# Designing a nanobody against a DUF732 domain-containing protein

The target is a DUF732 domain-containing protein from Geodermatophilaceae, possibly a single domain of it.

Target sequence: MAACGGEADEEAVQTAPAAEPAEPTEPYDVYLEEMDSAGLTPEVKPDEAVSVAGNTCDNTLPEMREFLTTMQTLYTGTEYDHFLEGRAYFIDAYCPNIRVVYDAATEAVAGVIVPPAGS

Starting nanobody, numbered sequentially along the chain: QVQLQESGGGLVQAGDSLRLSCAASGRTSRIYAMGWFRQAPGKEREFVAGIIWSSGITHYADFVKGRFTISRDNVKNTVYLQMNSLKPEDTAVYYCAARIFAASLARPETYRYWGQGTQVTVSS

The predicted pose of the binder on its target:
Amino acid sequence: MAACGGEADEEAVQTAPAAEPAEPTEPYDVYLEEMDSAGLTPEVKPDEAVSVAGNTCDNTLPEMREFLTTMQTLYTGTEYDHFLEGRAYFIDAYCPNIRVVYDAATEAVAGVIVPPAGS
Amino acid sequence: QVQLQESGGGLVQAGDSLRLSCAASGRTSRIYAMGWFRQAPGKEREFVAGIIWSSGITHYADFVKGRFTISRDNVKNTVYLQMNSLKPEDTAVYYCAARIFAASLARPETYRYWGQGTQVTVSS
């Protein structure tokens, strides 16, 4: 009795479908996990999150700059740094596509010392 | 979480060059900027160079005076520090750091993630 067919079939799907979710599924829980990992206190309360996201995720660059300027009057020094970091985590959780607008606005408002580009 | 690992330190003679590397892994898409700091024995940690990840804009401490260049490789999620014309006073442990929001590149308290450090020793 001889050879068997070679069903080199890799049998079952091995790593395939992992679908998810190895991490929290709700955006607010993702935000909380990041804040906790960073040792920061969340500044957006659970019952405010949808409203804050709705306002933030549609912001244009000028609107975001105006918001950050206003928040700069409310926070100083390290508090403002913590606010900026926490809001970055919130945006990453709720609308990561806006992160580029947020970073640009923060550069304009928070006084990032940008060397003259080889300009 | 972001993990940073430096490499490339060593012992060299004055006038030599070294290139340090810092590989970032983990949730690296959130990184806004990376920087190099150094600490010599008995001294406080001081800023050396920083780079904004997306734009490539750089900033250098005054003592660098054109001798060091920071650069990045977006594919490898790695930042480099090319150090030329090394002097004995450049002897220190060099640390890579990363942060997730815009702020002055020279402020160490704004960097959330830090590597373990790599020793650079420059003998005369």
């Amino acid at each position: 009795m001889a050879a068997c067919g070679g069903e080199a079939d890799e049998e079952a799907v091995q790593t395939a479908p992992a679908a998810e979710p190895a991490e929290p599924t709700e955006p607010y829980d993702v935000y909380l996990e990041e804040m906790d990992s960073a040792g920061l206190t969340p500044e957006v309360k659970p019952d405010e999150a949808v409203s804050v996201a709705g306002n933030t995720c549609d912001n244009t660059l000028p609107e975001m700059r105006e918001f950050l300027t206003t928040m700069q009057t409310l926070y100083t020094g390290t508090e403002y740094d913590h606010f900026l970091e926490g809001r970055a985590y919130f945006i990453d959780a709720y609308c990561p596509n806006i992160r580029v607008v947020y970073d640009a606005a923060t550069e304009a408002v928070a006084g990032v010392i940008v060397p003259p580009a080889g300009s | 979480q972001v993990q940073l690992q430096e490499s490339g330190g060593g012992l060299v003679q004055a006038g030599d060059s070294l290139r340090l590397s810092c590989a970032a892994s983990g949730r690296t898409s959130r990184i806004y900027a990376m920087g190099w700091f150094r600490q010599a024995p008995g001294k406080e940690r001081e800023f050396v160079a920083g780079i904004i990840w997306s734009s490539g804009i750089t900033h250098y401490a005054d003592f660098v005076k054109g001798r060091f260049t920071i650069s990045r490789d977006n594919v490898k999620n790695t930042v480099y520090l090319q150090m030329n014309s090394l002097k004995p006073e450049d002897t220190a442990v060099y640390y890579c750091a990363a942060r997730i929001f815009a702020a002055s590149l020279a402020r160490p308290e704004t960097y959330r993630y830090w590597g373990q450090g790599t020793q650079v020793t420059v003998s005369s």

Every structure and binding outcome here is a prediction from a computed model of the interface, not a measurement.

## The CDR2 and CDR1 loops

What does Ile52Tyr do in the binder's CDR2? Ile52 only brushes the target's Glu107 and Val112. With tyrosine, computed binding goes down sharply. The model finds no reliable pose, perhaps because the ring needs more room than this position offers.

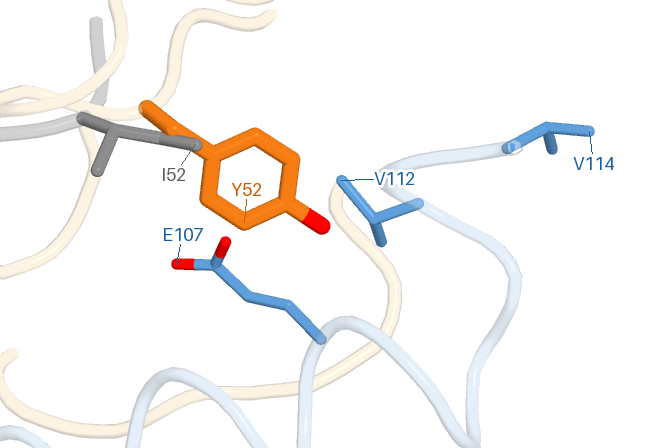
Ile52Tyr near the target's Glu107, Val112 and Val114, with the old side chain gray, the new one orange and target residues blue. In every panel, a dashed line is a polar contact in that particular model; a bond that most other predictions lack is treated as absent in the text.

How does Tyr32Ala fare in CDR1? Tyr32 rests against the target's Asp103 and Glu107 and hydrogen-bonds to Glu107. The mutant is a poorer predicted binder. Its placement is uncertain, but a methyl group presumably replaces neither the ring's packing nor the hydroxyl's bond.

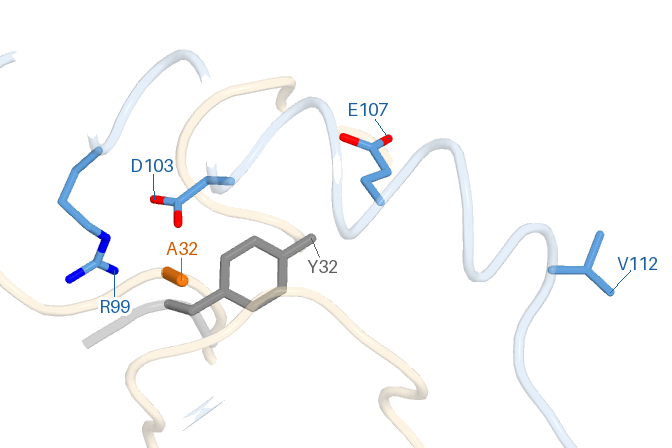
Tyr32Ala beside the target's Arg99, Asp103, Glu107 and Val112.

What about Tyr32Arg? This trial puts a positive charge where the tyrosine meets those same two acidic target residues. Predicted binding is much weaker, and no convincing pose emerges. The site seems to value tyrosine's shape and hydrogen bond above an opposite charge.

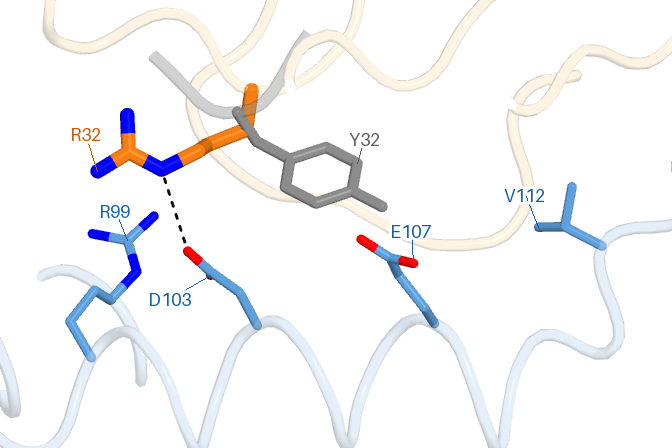
Tyr32Arg beside the target's Arg99, Asp103, Glu107 and Val112.

## The base of CDR3

What follows from Arg112Lys? The binder's Arg112 lies against the target's Ala38, hydrogen-bonds to its backbone and forms a salt bridge with Glu85. The modelled interface deteriorates badly, leaving no dependable pose. Lysine keeps the charge, so what matters is probably arginine's broad guanidinium group, which can bond to two partners at once.

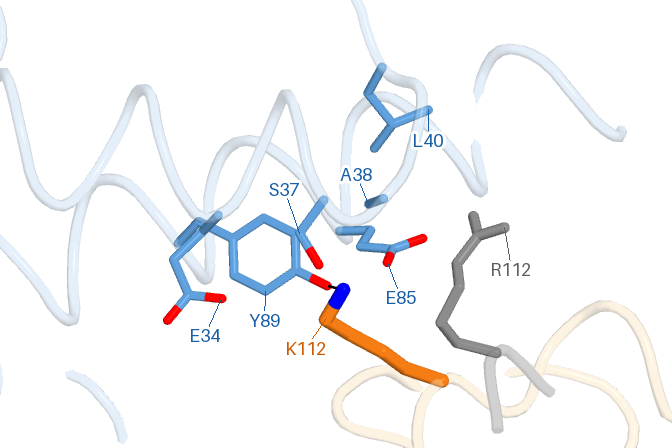
Arg112Lys among the target's Glu34, Ser37, Ala38, Leu40, Glu85 and Tyr89.

## Back to CDR2 and CDR1

How does the binder respond to Ile52Ser? Serine replaces the isoleucine that grazes the target's Glu107 and Val112. This design is expected to be a weaker binder, though the loss is smaller than with tyrosine. The model cannot place it confidently. Since both a small polar residue and a large ring lose ground, Ile52 may help hold the binder's loops in shape.

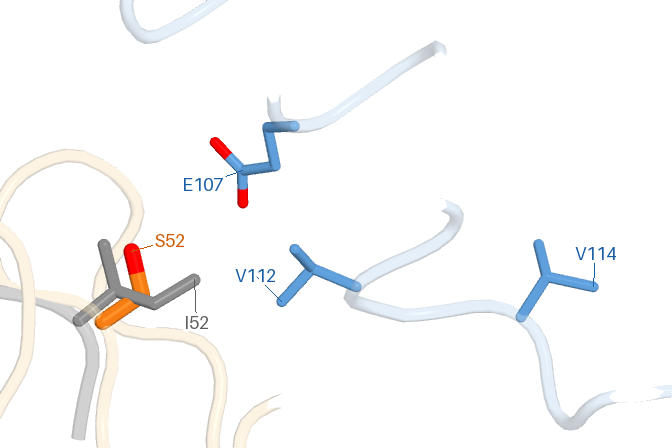
Ile52Ser near the target's Glu107, Val112 and Val114.

What comes of reversing a CDR1 charge with Arg30Glu? Arg30 packs against the target's Glu34 and forms a salt bridge with it, while its backbone hydrogen-bonds to the target's Arg99. Computed binding goes up, and this design becomes the baseline.

Glu30 keeps the backbone bond and lies against the target's Tyr89, although its charge sits near that of Glu34. Elsewhere, the binder's Gln1 gains a backbone hydrogen bond to Glu34, and its Glu109 no longer crowds the target's Asp81. The binder's Arg27 loses a salt bridge to the target's Glu23. A small resettling may outweigh the lost charge pairs, but the contacts do not fully explain the gain.

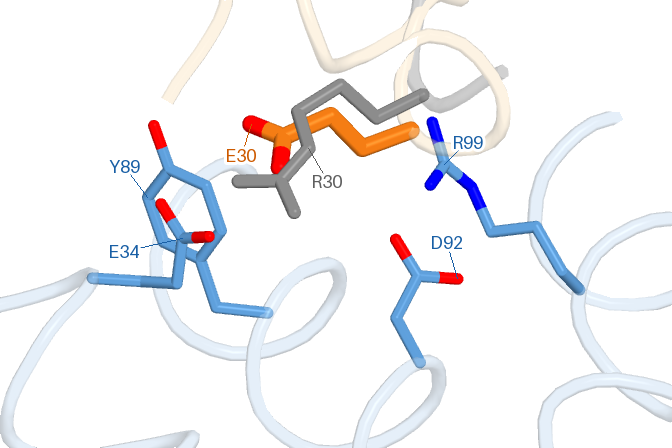
Arg30Glu among the target's Glu34, Tyr89, Asp92 and Arg99.

What does Ser29Glu do next door? The binder's Ser29 makes only glancing contact with the target's Arg99. The mutant is a poorer predicted binder than the baseline. Glu29 finds no lasting partner on the target, so it may simply add unpaired negative charge near an acidic surface.

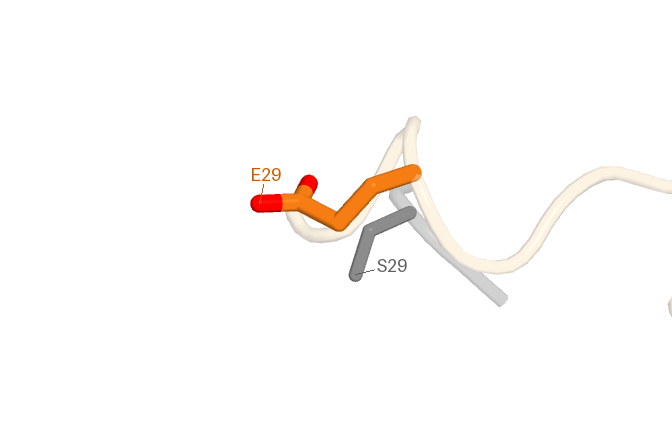
Ser29Glu, with no target residue close enough to be drawn.

## The CDR3 loop

How do Phe101Tyr and Arg112Met fare together? The binder's Phe101 nestles against the target's Asp81, Leu84 and Glu85, while Arg112 holds Ala38 and Glu85. Predicted binding is far weaker, with no trustworthy pose. Methionine cannot reproduce arginine's polar bonds, a likely cause given the lysine result, but this trial cannot separate the two mutations.

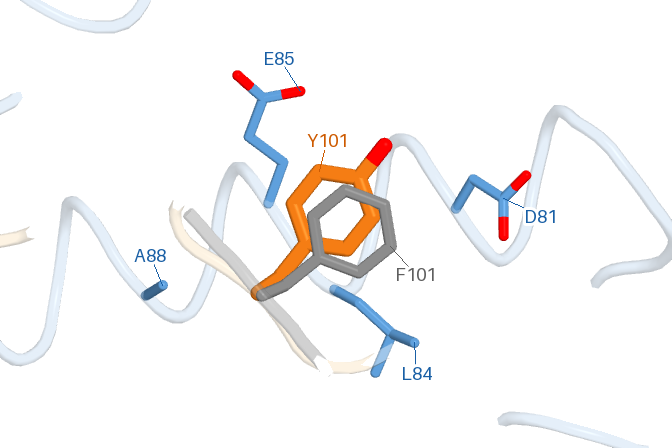
Phe101Tyr, laid onto the baseline's pose, with the target's Asp81, Leu84, Glu85 and Ala88.

What is the effect of Ala102Asp? The binder's Ala102 sits against the target's Thr106 and Glu107. Computed binding goes down steeply, and the model settles on no clear pose. Aspartate would probably push extra bulk and a negative charge into a close fit beside Glu107.

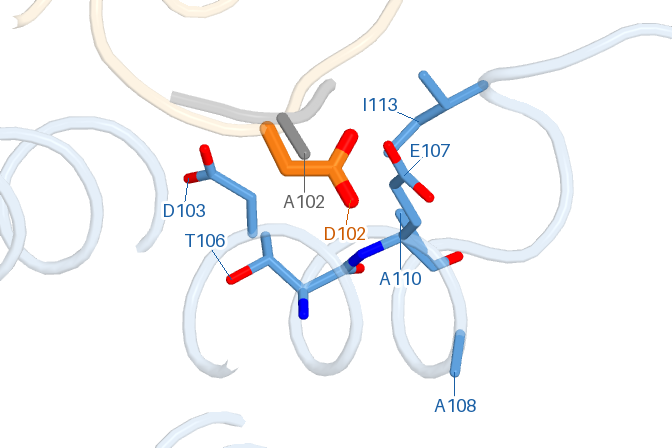
Ala102Asp, laid onto the baseline's pose, with the target's Asp103, Thr106, Glu107, Ala108, Ala110 and Ile113.

What happens with Ile100Val? The binder's Ile100 leans on the target's Glu85 and Tyr89, and its backbone hydrogen-bonds to Arg99. The modelled interface improves, so Val100 joins Glu30 in the baseline. Valine makes the same contacts, which leaves the gain unexplained, though one carbon fewer may allow an easier fit.

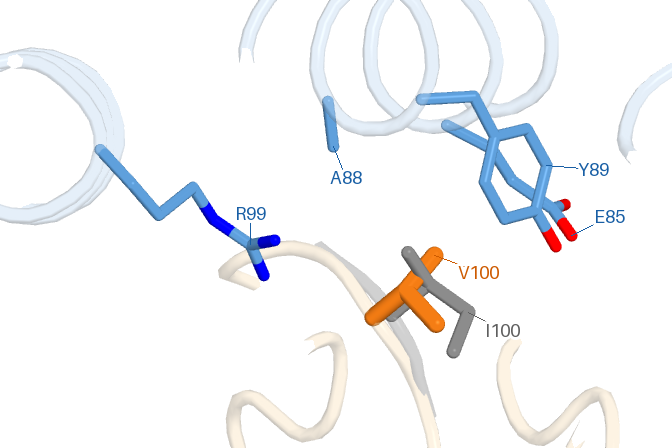
Ile100Val beside the target's Glu85, Ala88, Tyr89 and Arg99.

## Where CDR2 and CDR3 meet the target

How does the isomer swap Ile52Leu turn out? The binder's Ile52 still just skims the target's Glu107 and Val112. The mutant is expected to be a much weaker binder. Leu52 brushes only Glu107, and the binder's Gln1 loses contacts with the target's Glu34 and Ser37, although His59 gains one with Ile113. Leucine is just as hydrophobic, so isoleucine's branch next to the backbone may be what counts.

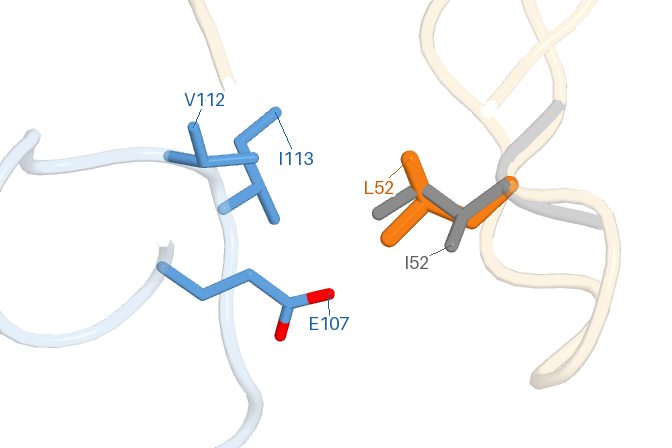
Ile52Leu near the target's Glu107, Val112 and Ile113.

What does Val100Leu do in CDR3? Val100 touches the target's Glu85 and Tyr89 and bonds to Arg99 through its backbone. The result is a far poorer predicted binder that the model cannot place reliably. Leucine branches farther out than valine or isoleucine and may not fit the same space.

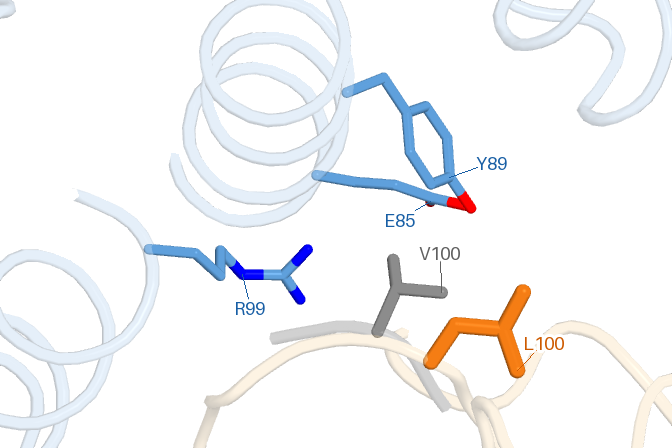
Val100Leu beside the target's Glu85, Tyr89 and Arg99.

And Val100Gly? This removes the side chain that meets the target's Glu85 and Tyr89. The modelled interface deteriorates severely, again without a credible pose. Glycine offers no side-chain packing and may loosen the loop, so the position seems to need a compact residue branched at the beta carbon.

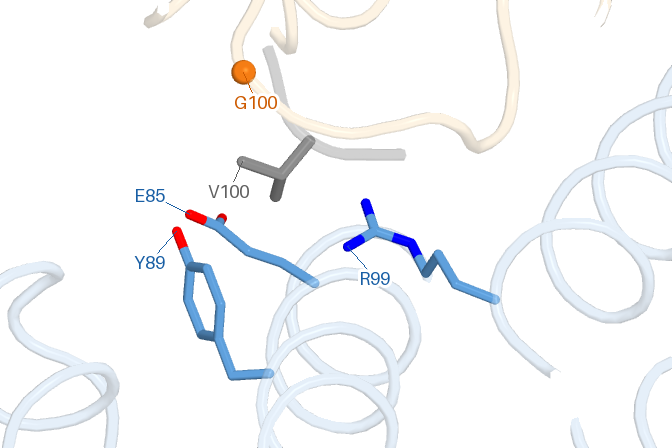
Val100Gly beside the target's Glu85, Tyr89 and Arg99.

How does the pair Ile52Val and Ser104Tyr fare? Ile52 lightly touches the target's Glu107 and Val112, while Ser104 in CDR3 has no consistent target contact. Predicted binding is stronger, and both mutations enter the baseline.

Val52 keeps isoleucine's branching and faint contacts. Tyr104 spreads over the target's Ile113, Val114 and Pro115 and makes a backbone-to-backbone hydrogen bond with Gly111, while the binder's Leu105 now packs against Val112. Covering this hydrophobic loop is a plausible source of the gain, but neither mutation is tested alone.

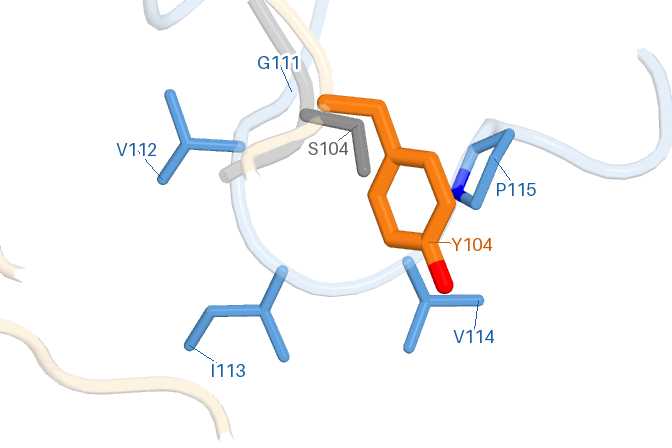
Ser104Tyr with the target's Gly111, Val112, Ile113, Val114 and Pro115.

What do Tyr32Arg and His59Val do to this baseline? The binder's Tyr32 contacts the target's Asp103, Glu107 and Val112, with a hydrogen bond to Glu107, and His59 rests on Ile113. Computed binding goes down by a wide margin.

The pose shifts, and the binder's Gln1 lets go of the target's Glu34 and Ser37. Val59 touches the target's Val112 and Ile113. Arg32 forms a salt bridge with Asp103, but loses Glu107 and approaches the target's positively charged Arg99. Its earlier solo trial makes Tyr32Arg the likelier cause, while the effect of His59Val remains unknown.

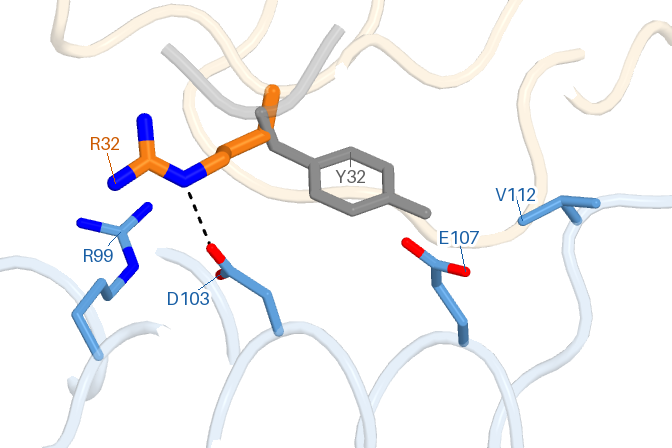
Tyr32Arg beside the target's Arg99, Asp103, Glu107 and Val112.

## The assembled interface

The best design carries Arg30Glu, Ile52Val, Ile100Val and Ser104Tyr. It is expected to be a much stronger binder than the starting nanobody, and its interface is modelled with confidence.

Its sequence: QVQLQESGGGLVQAGDSLRLSCAASGRTSEIYAMGWFRQAPGKEREFVAGIVWSSGITHYADFVKGRFTISRDNVKNTVYLQMNSLKPEDTAVYYCAARVFAAYLARPETYRYWGQGTQVTVSS

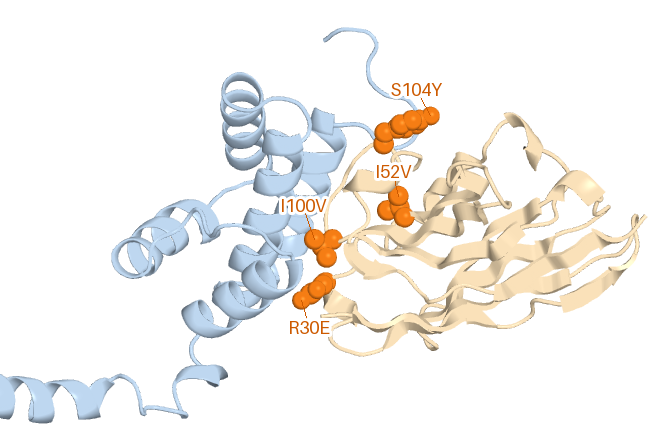
The whole final complex, with the target pale blue, the binder pale orange and side chains that differ from the start as orange spheres.

What does this target want from a binder? The predictions favor a CDR3 that spans its helices and the adjoining hydrophobic loop. That means compact Val100 against the target's Tyr89, aromatic Phe101 by Leu84 and small Ala102 against Thr106. The binder's Tyr104 and Leu105 cover the target's loop from Gly111 to Pro115, and its Arg107 and Arg112 pair with the target's Asp81 and Glu85.

Outside CDR3, they favor tyrosine at binder position 32, glutamate over arginine at 30, and isoleucine or valine at 52. They disfavor leucine at 52 or 100, tyrosine or serine at 52, glycine at 100, acidic residues at 29 or 102, and the tested replacements of Tyr32 and Arg112. Although the target is acidic, shape appears to guide predicted binding better than charge alone.